A nanobody against a Delongbacteria thioredoxin

The starting design is a nanobody that meets a thioredoxin from Delongbacteria bacterium mainly through CDR3. Every structure and every effect on binding described here comes from computational prediction, not from experiment.

Target sequence: MGALHVSDKDFNKEVIKSDIPVLVDCWAEWCGPCRMVGPVIDKLADEYKGKFKITKLDVDHNRETATKYQIQSIPTMMIFVKGEVVDGFIGAHPEASIRAKLDKYIK

Starting nanobody: QVQLQESGGGLVQAGGSLRLSCAASGRTDSIAAMGWFRQAPGKEREFVAAIRWSDGSTKYVDSVKGRFTISRDNSKNTVYLEMNSLKPEDTAVYYCGARTYSLGVLHVEAFYAYWGQGTQVTVSS

The two are predicted to dock like this:
Amino acid sequence: MGALHVSDKDFNKEVIKSDIPVLVDCWAEWCGPCRMVGPVIDKLADEYKGKFKITKLDVDHNRETATKYQIQSIPTMMIFVKGEVVDGFIGAHPEASIRAKLDKYIK
Amino acid sequence: QVQLQESGGGLVQAGGSLRLSCAASGRTDSIAAMGWFRQAPGKEREFVAAIRWSDGSTKYVDSVKGRFTISRDNSKNTVYLEMNSLKPEDTAVYYCGARTYSLGVLHVEAFYAYWGQGTQVTVSS
């Protein structure tokens, strides 16, 4: 139930090598806006299962990935297709906006 | 609160060169990256090149590698796109974009918050 929590160890397998589009919600415990958007992300993960992989990355505990993408503002959401970032969001956004962007990448 | 103004577009024959400029004003101390995107008639805007402020690193779309060079001036408020060996397929309106968020991903249009009005580049055969 809810979004898959990815880490430095499984990021390549779960995100880069995924056969379907992947959303990565970059968050941290100290981030108030991240906590507000978290439940929306979990709801979308259940709804889009099989069509869009919805994941969360804790940037405090996954420093290799956070450094690779130089994630210094959160929440930041990255959309991956075939291992490449193609779209995303800076900051918290309403559910409707997130849905609209996810739907662009689903056949 | 960043304003961008492009200049340097024009008409040039295939094989020719142009230098585009993008001058930033306003809260320029907060800029984290600037880049160039282009839009040909009837097509979506596409990434061309970008430069990150923190380390000067650059990214180019494959079709312009070796022909285009992005750089910034000593004031760090102006970026340039030097375009050499121009082809008719480079014909487009070229837009300068800027962002204030530090993020290593340079090629994604959605992460740029400020945009200029565009400058036309036309390459005749």

Numbering runs sequentially along each chain and follows no antibody scheme. CDR3 lies across a target loop, Q70 to Q72, and a strand, V85 to I90. On the loop side, the binder's S102 hydrogen bonds to Q72, L103 rests against I71, and G104 makes a backbone-to-backbone hydrogen bond with Y69 at the end of a helix. Binder residues V105, H107, V108 and F111 line the strand, Y101 touches S73 and I90, and R52 reaches from CDR2 to Q70. This design is the first reference, and each new design is built on and compared with the best so far.

R52K leaves predicted binding essentially unchanged. Lysine keeps the hydrogen bond to the target's Q70, and the binder's L103 picks up a contact with T76. Either long, basic side chain can evidently serve this glutamine, and the reference stays as it is.

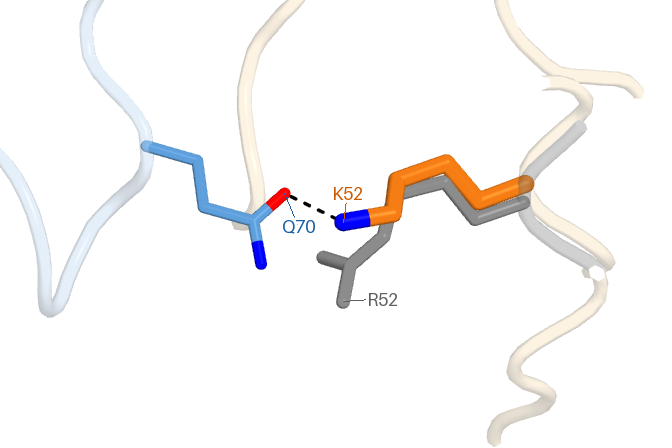
R52K near Q70, with the old side chain in gray, the new one in orange and target residues in blue. In every panel, a dashed line is a polar contact in that particular model; the text follows the consensus of the predictions, so the two can differ.

S102D is predicted to be deleterious. Aspartate still lies against the target's Q72 but loses serine's hydrogen bond to it. A hydroxyl can both donate and accept, whereas a carboxylate only accepts and is costly to desolvate, which may explain the poorer fit.

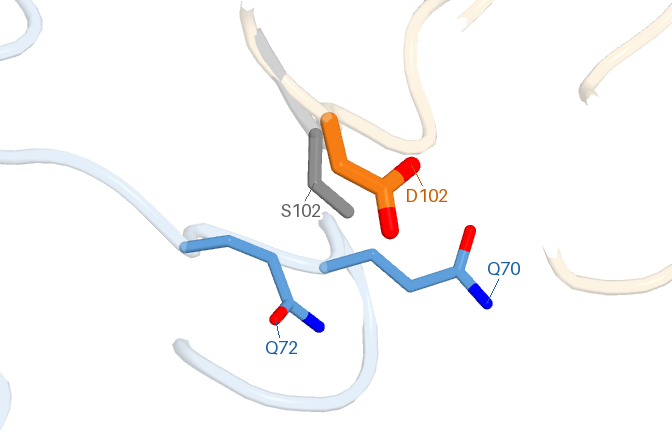
S102D with the target's Q70 and Q72.

F111M is predicted to bind far worse. Phenylalanine covers the target's G88, F89 and I90, and with methionine the complex can no longer be modelled reliably. Glycine leaves the strand's backbone exposed, and a flat ring probably covers that surface better than a flexible chain.

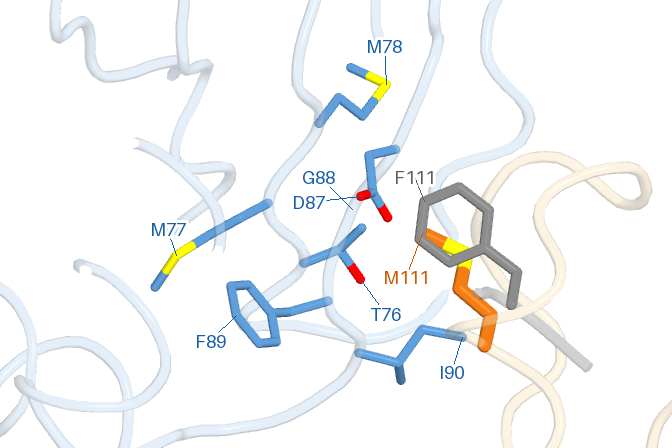
F111M with target residues including M78, G88, F89 and I90.

Y101E with L103R gives a much poorer predicted binder. The tyrosine's contacts with the target's S73 and I90 and the leucine's with I71 give way to an uncertain binding mode. Both edits bring charge up to an isoleucine, a plausible penalty, but their effects cannot be separated.

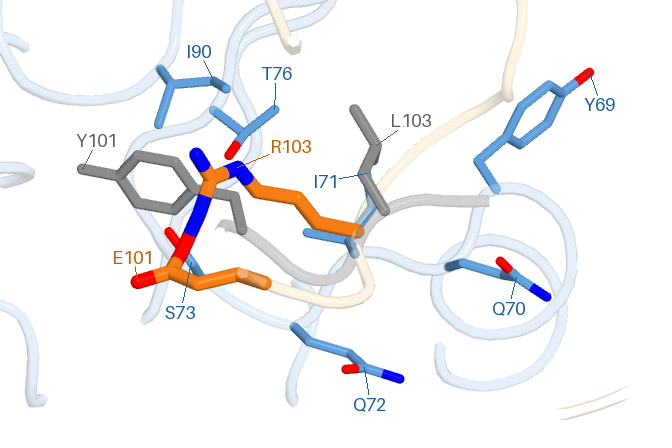
Y101E and L103R with target residues including I71, S73 and I90.

With G104F, predicted binding is sharply reduced. The backbone hydrogen bond to the target's Y69 survives, and the ring adds contact with Y69 and Q70. The contacts do not explain the loss, and they show that touching more of the target need not help.

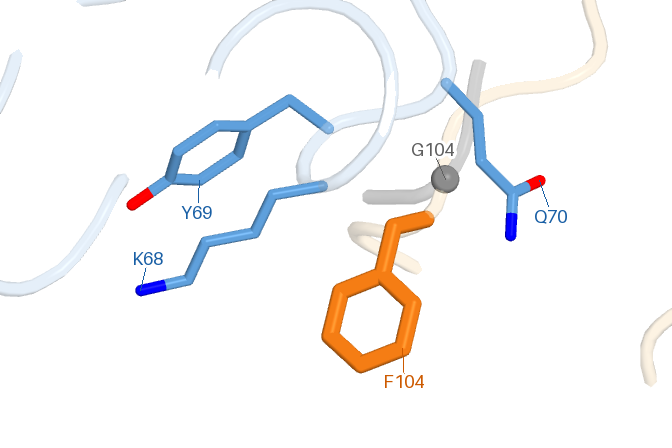
G104F with the target's K68, Y69 and Q70.

Y101F with L103E is predicted to be strongly deleterious, and no dependable placement emerges. Removing the tyrosine hydroxyl is chemically mild, while replacing the leucine beside the target's I71 with a carboxylate is drastic. That makes L103E the likelier cause, although neither edit is tested alone.

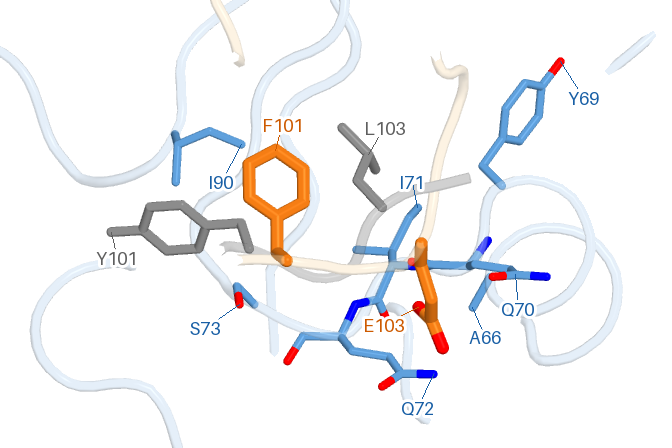
Y101F and L103E laid onto the earlier design's pose, with target residues including I71, S73 and I90.

Y101P with G104R is predicted to diminish binding greatly. Proline gives up the target's S73 and I90 for Q72, and the binder's neighbouring S102 loses its hold on Q72 altogether. Arginine keeps the backbone bond to Y69 and lies against Q70, while L103 gains T76. Proline's constrained backbone may distort this part of CDR3, but the pair does not isolate that effect.

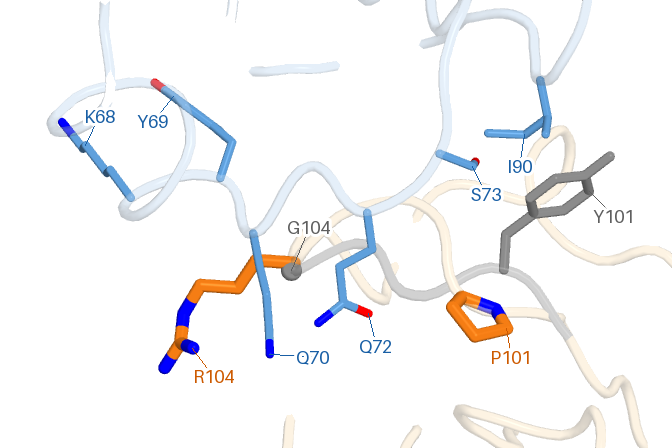
Y101P and G104R with target residues including Y69, Q70, Q72 and I90.

S54V with H107N is predicted to bind worse. Position 54 makes no consistent contact with either side chain. Histidine 107, however, hydrogen bonds to the backbone of the target's V85, and asparagine does not. The shorter side chain may fail to reach the strand, though an indirect effect of the valine remains possible.

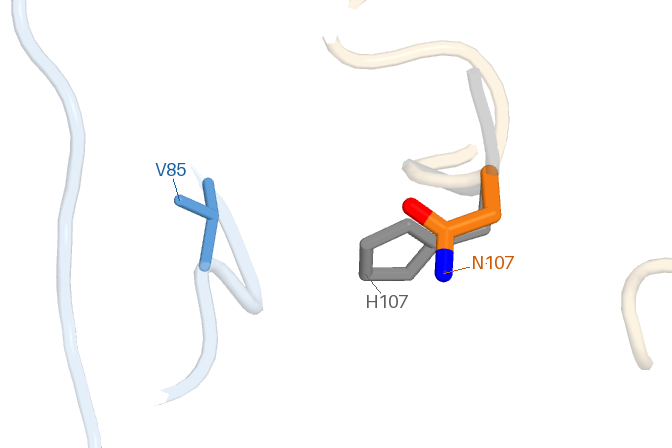
H107N with the target's V85.

R52L is predicted to be neutral. The hydrogen bond to the target's Q70 fades to a glancing contact, and the binder's L103 again gains T76. Together with the lysine result, this suggests that neither the charge nor the hydrogen bond at 52 matters much. The starting design remains the reference.

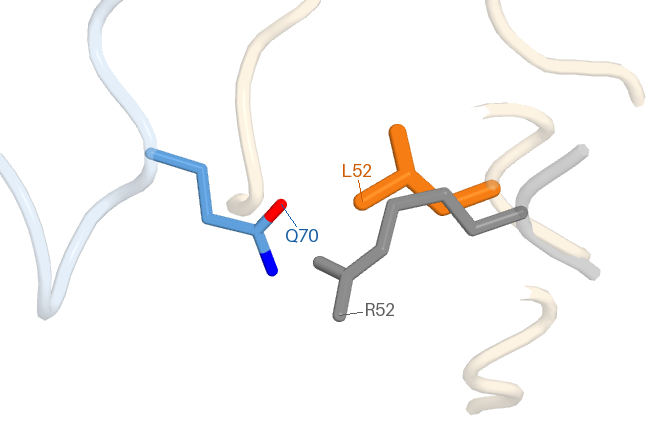
R52L with the target's Q70.

F111I is a far poorer predicted binder. As with methionine, the contacts with the target's G88, F89 and I90 give way to a complex that cannot be placed with confidence. Being hydrophobic appears insufficient here, and the ring's breadth and flatness probably matter.

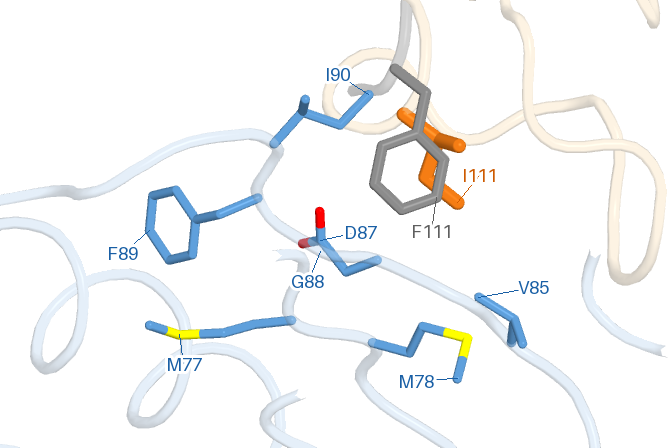
F111I with target residues including D87, G88, F89 and I90.

R52L with G104R is predicted to bind better, and the pair is carried forward as the new reference. Leucine only grazes the target's Q70. Arginine keeps the backbone bond to Y69, lies along Y69 and Q70, and adds a hydrogen bond to the backbone of K68. Exposed carbonyls at the end of a helix are good partners for a positively charged donor.

Nearby, the binder's S102 switches its hydrogen bond from Q72 to Q70, S54 also bonds to Q70, and L103 gains Y69. Since R52L alone is neutral, the arginine probably drives the gain. It may need the right surroundings, because in the design with P101 and R52 it makes no bond to K68.

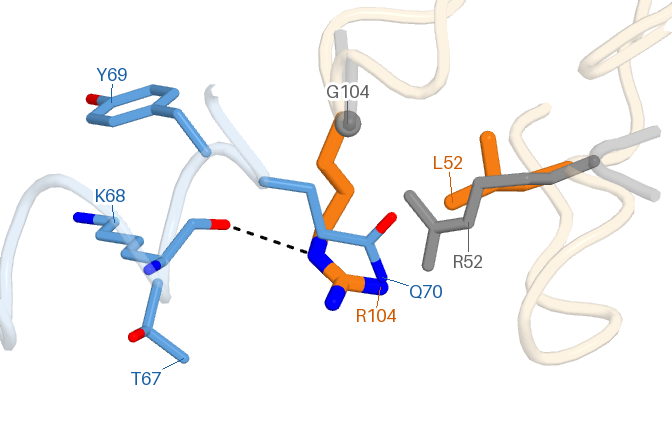
R52L and G104R with the target's T67, K68, Y69 and Q70.

Y101H is predicted to boost binding further and joins the reference. Histidine keeps the contact with the target's I90 and drops the one with S73. The binder's S102 regains its hydrogen bond to Q72 and now holds Q70 through a backbone bond, while R104 adds its own bond to Q70. The smaller ring may let CDR3 settle more favorably against the target loop.

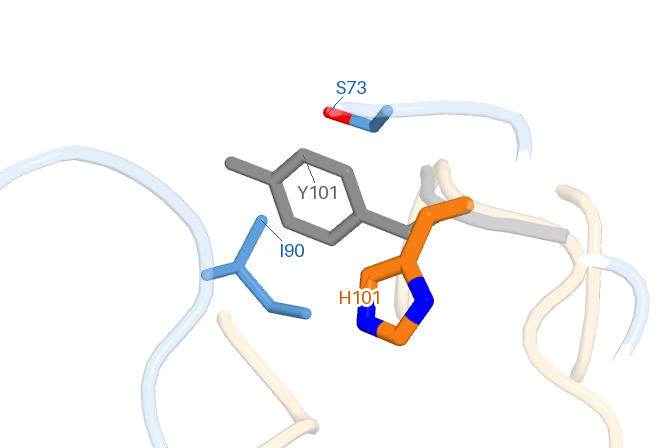
Y101H with the target's S73 and I90.

With S102N and R104F together, predicted binding is greatly reduced. The reference uses these positions to bond to the target's K68, Y69, Q70 and Q72, and the edited nanobody finds no convincing placement. Phenylalanine has no side-chain donor and is already unfavorable at 104 in the starting design, but asparagine's share of the loss is unknown.

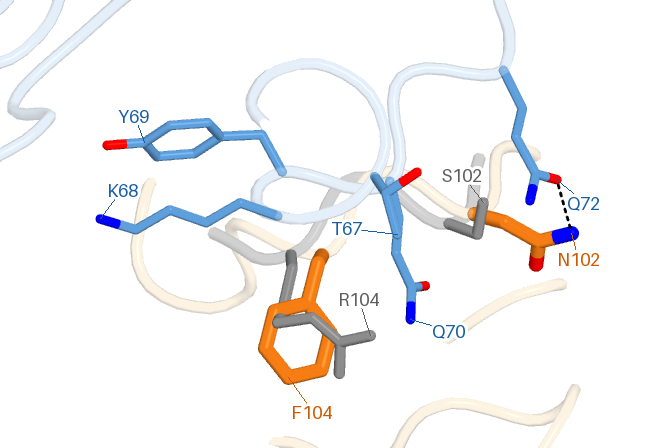
S102N and R104F with target residues including K68, Y69, Q70 and Q72.

R104Q is predicted to bind much worse. Glutamine preserves the contacts and hydrogen bonds with the target's Y69 and Q70 but loses the bond to the K68 backbone, and the binder's S102 loses its backbone bond to Q70. This single edit suggests that arginine's reach and charge at the helix end matter, beyond simply being polar.

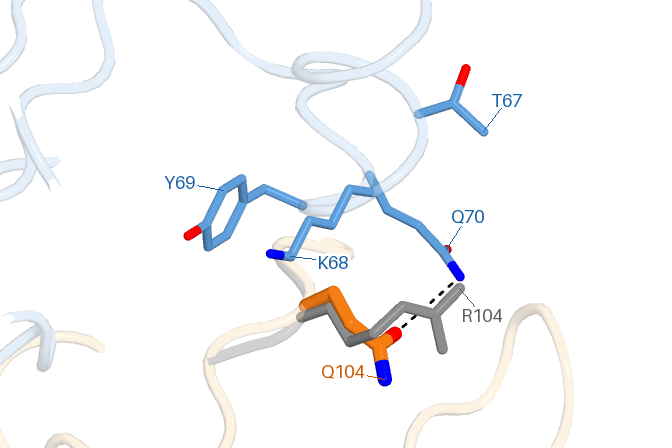
R104Q with the target's T67, K68, Y69 and Q70.

L52E with S54D is predicted to be highly deleterious. Both CDR2 positions lose touch with the target's Q70. The disturbance spreads to CDR3, where S102 still touches Q72 but loses its hydrogen bonds, and R104 lets go of the K68 backbone. The new carboxylates might draw the arginine away from the target, though neither edit can be blamed individually.

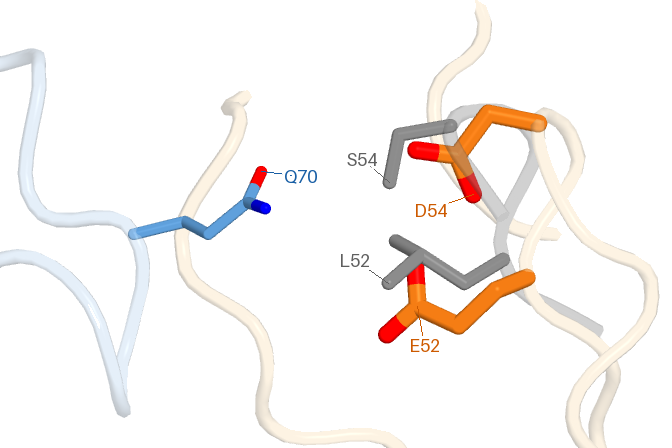
L52E and S54D with the target's Q70.

A110G gives a much poorer predicted binder. Alanine only brushes the target's D87, G88 and K101, and glycine makes no lasting contact. Such light contacts hardly account for so large an effect. Glycine may instead loosen the backbone that positions the binder's adjacent F111.

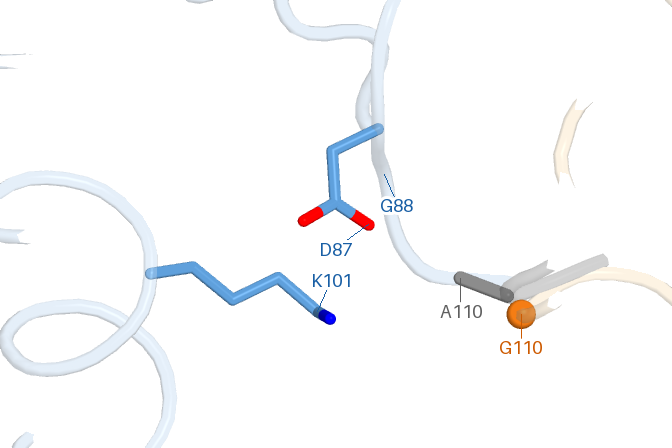
A110G with the target's D87, G88 and K101.

The best design overall carries R52L, Y101H and G104R. It is predicted to bind far better than the start, with a confidently modelled interface.

Final nanobody: QVQLQESGGGLVQAGGSLRLSCAASGRTDSIAAMGWFRQAPGKEREFVAAILWSDGSTKYVDSVKGRFTISRDNSKNTVYLEMNSLKPEDTAVYYCGARTHSLRVLHVEAFYAYWGQGTQVTVSS

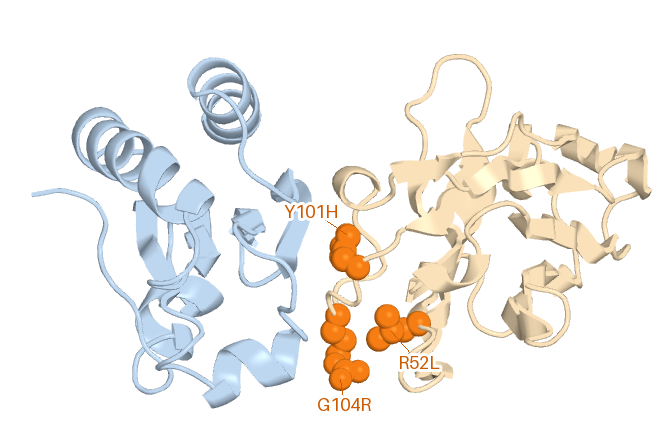
The final complex, with the target in pale blue, the binder in pale orange and the side chains that differ from the start as orange spheres.

For this target, the predictions favor a CDR3 that combines nonpolar cover with well-placed hydrogen bonds. Along the target's V85 to I90 strand, they favor phenylalanine at binder position 111, supported by alanine at 110, and probably histidine at 107 for the V85 backbone. V105 and V108 also cover this strand, though neither is varied. L103 supplies a hydrophobic side chain against the target's Y69, I71 and T76.

At the target's helix end and loop, the predictions favor arginine at 104 to reach the K68 backbone, a small serine at 102 to bond with Q70 and Q72, and a compact histidine at 101 against I90. In CDR2, S54 adds a bond to Q70, while position 52 tolerates arginine, lysine or leucine.

The predictions disfavor methionine or isoleucine at 111, glycine at 110, phenylalanine or glutamine at 104, and aspartate at 102. On the weaker evidence of paired edits, they also argue against charge at 103, proline or glutamate at 101, and acidic side chains together at 52 and 54.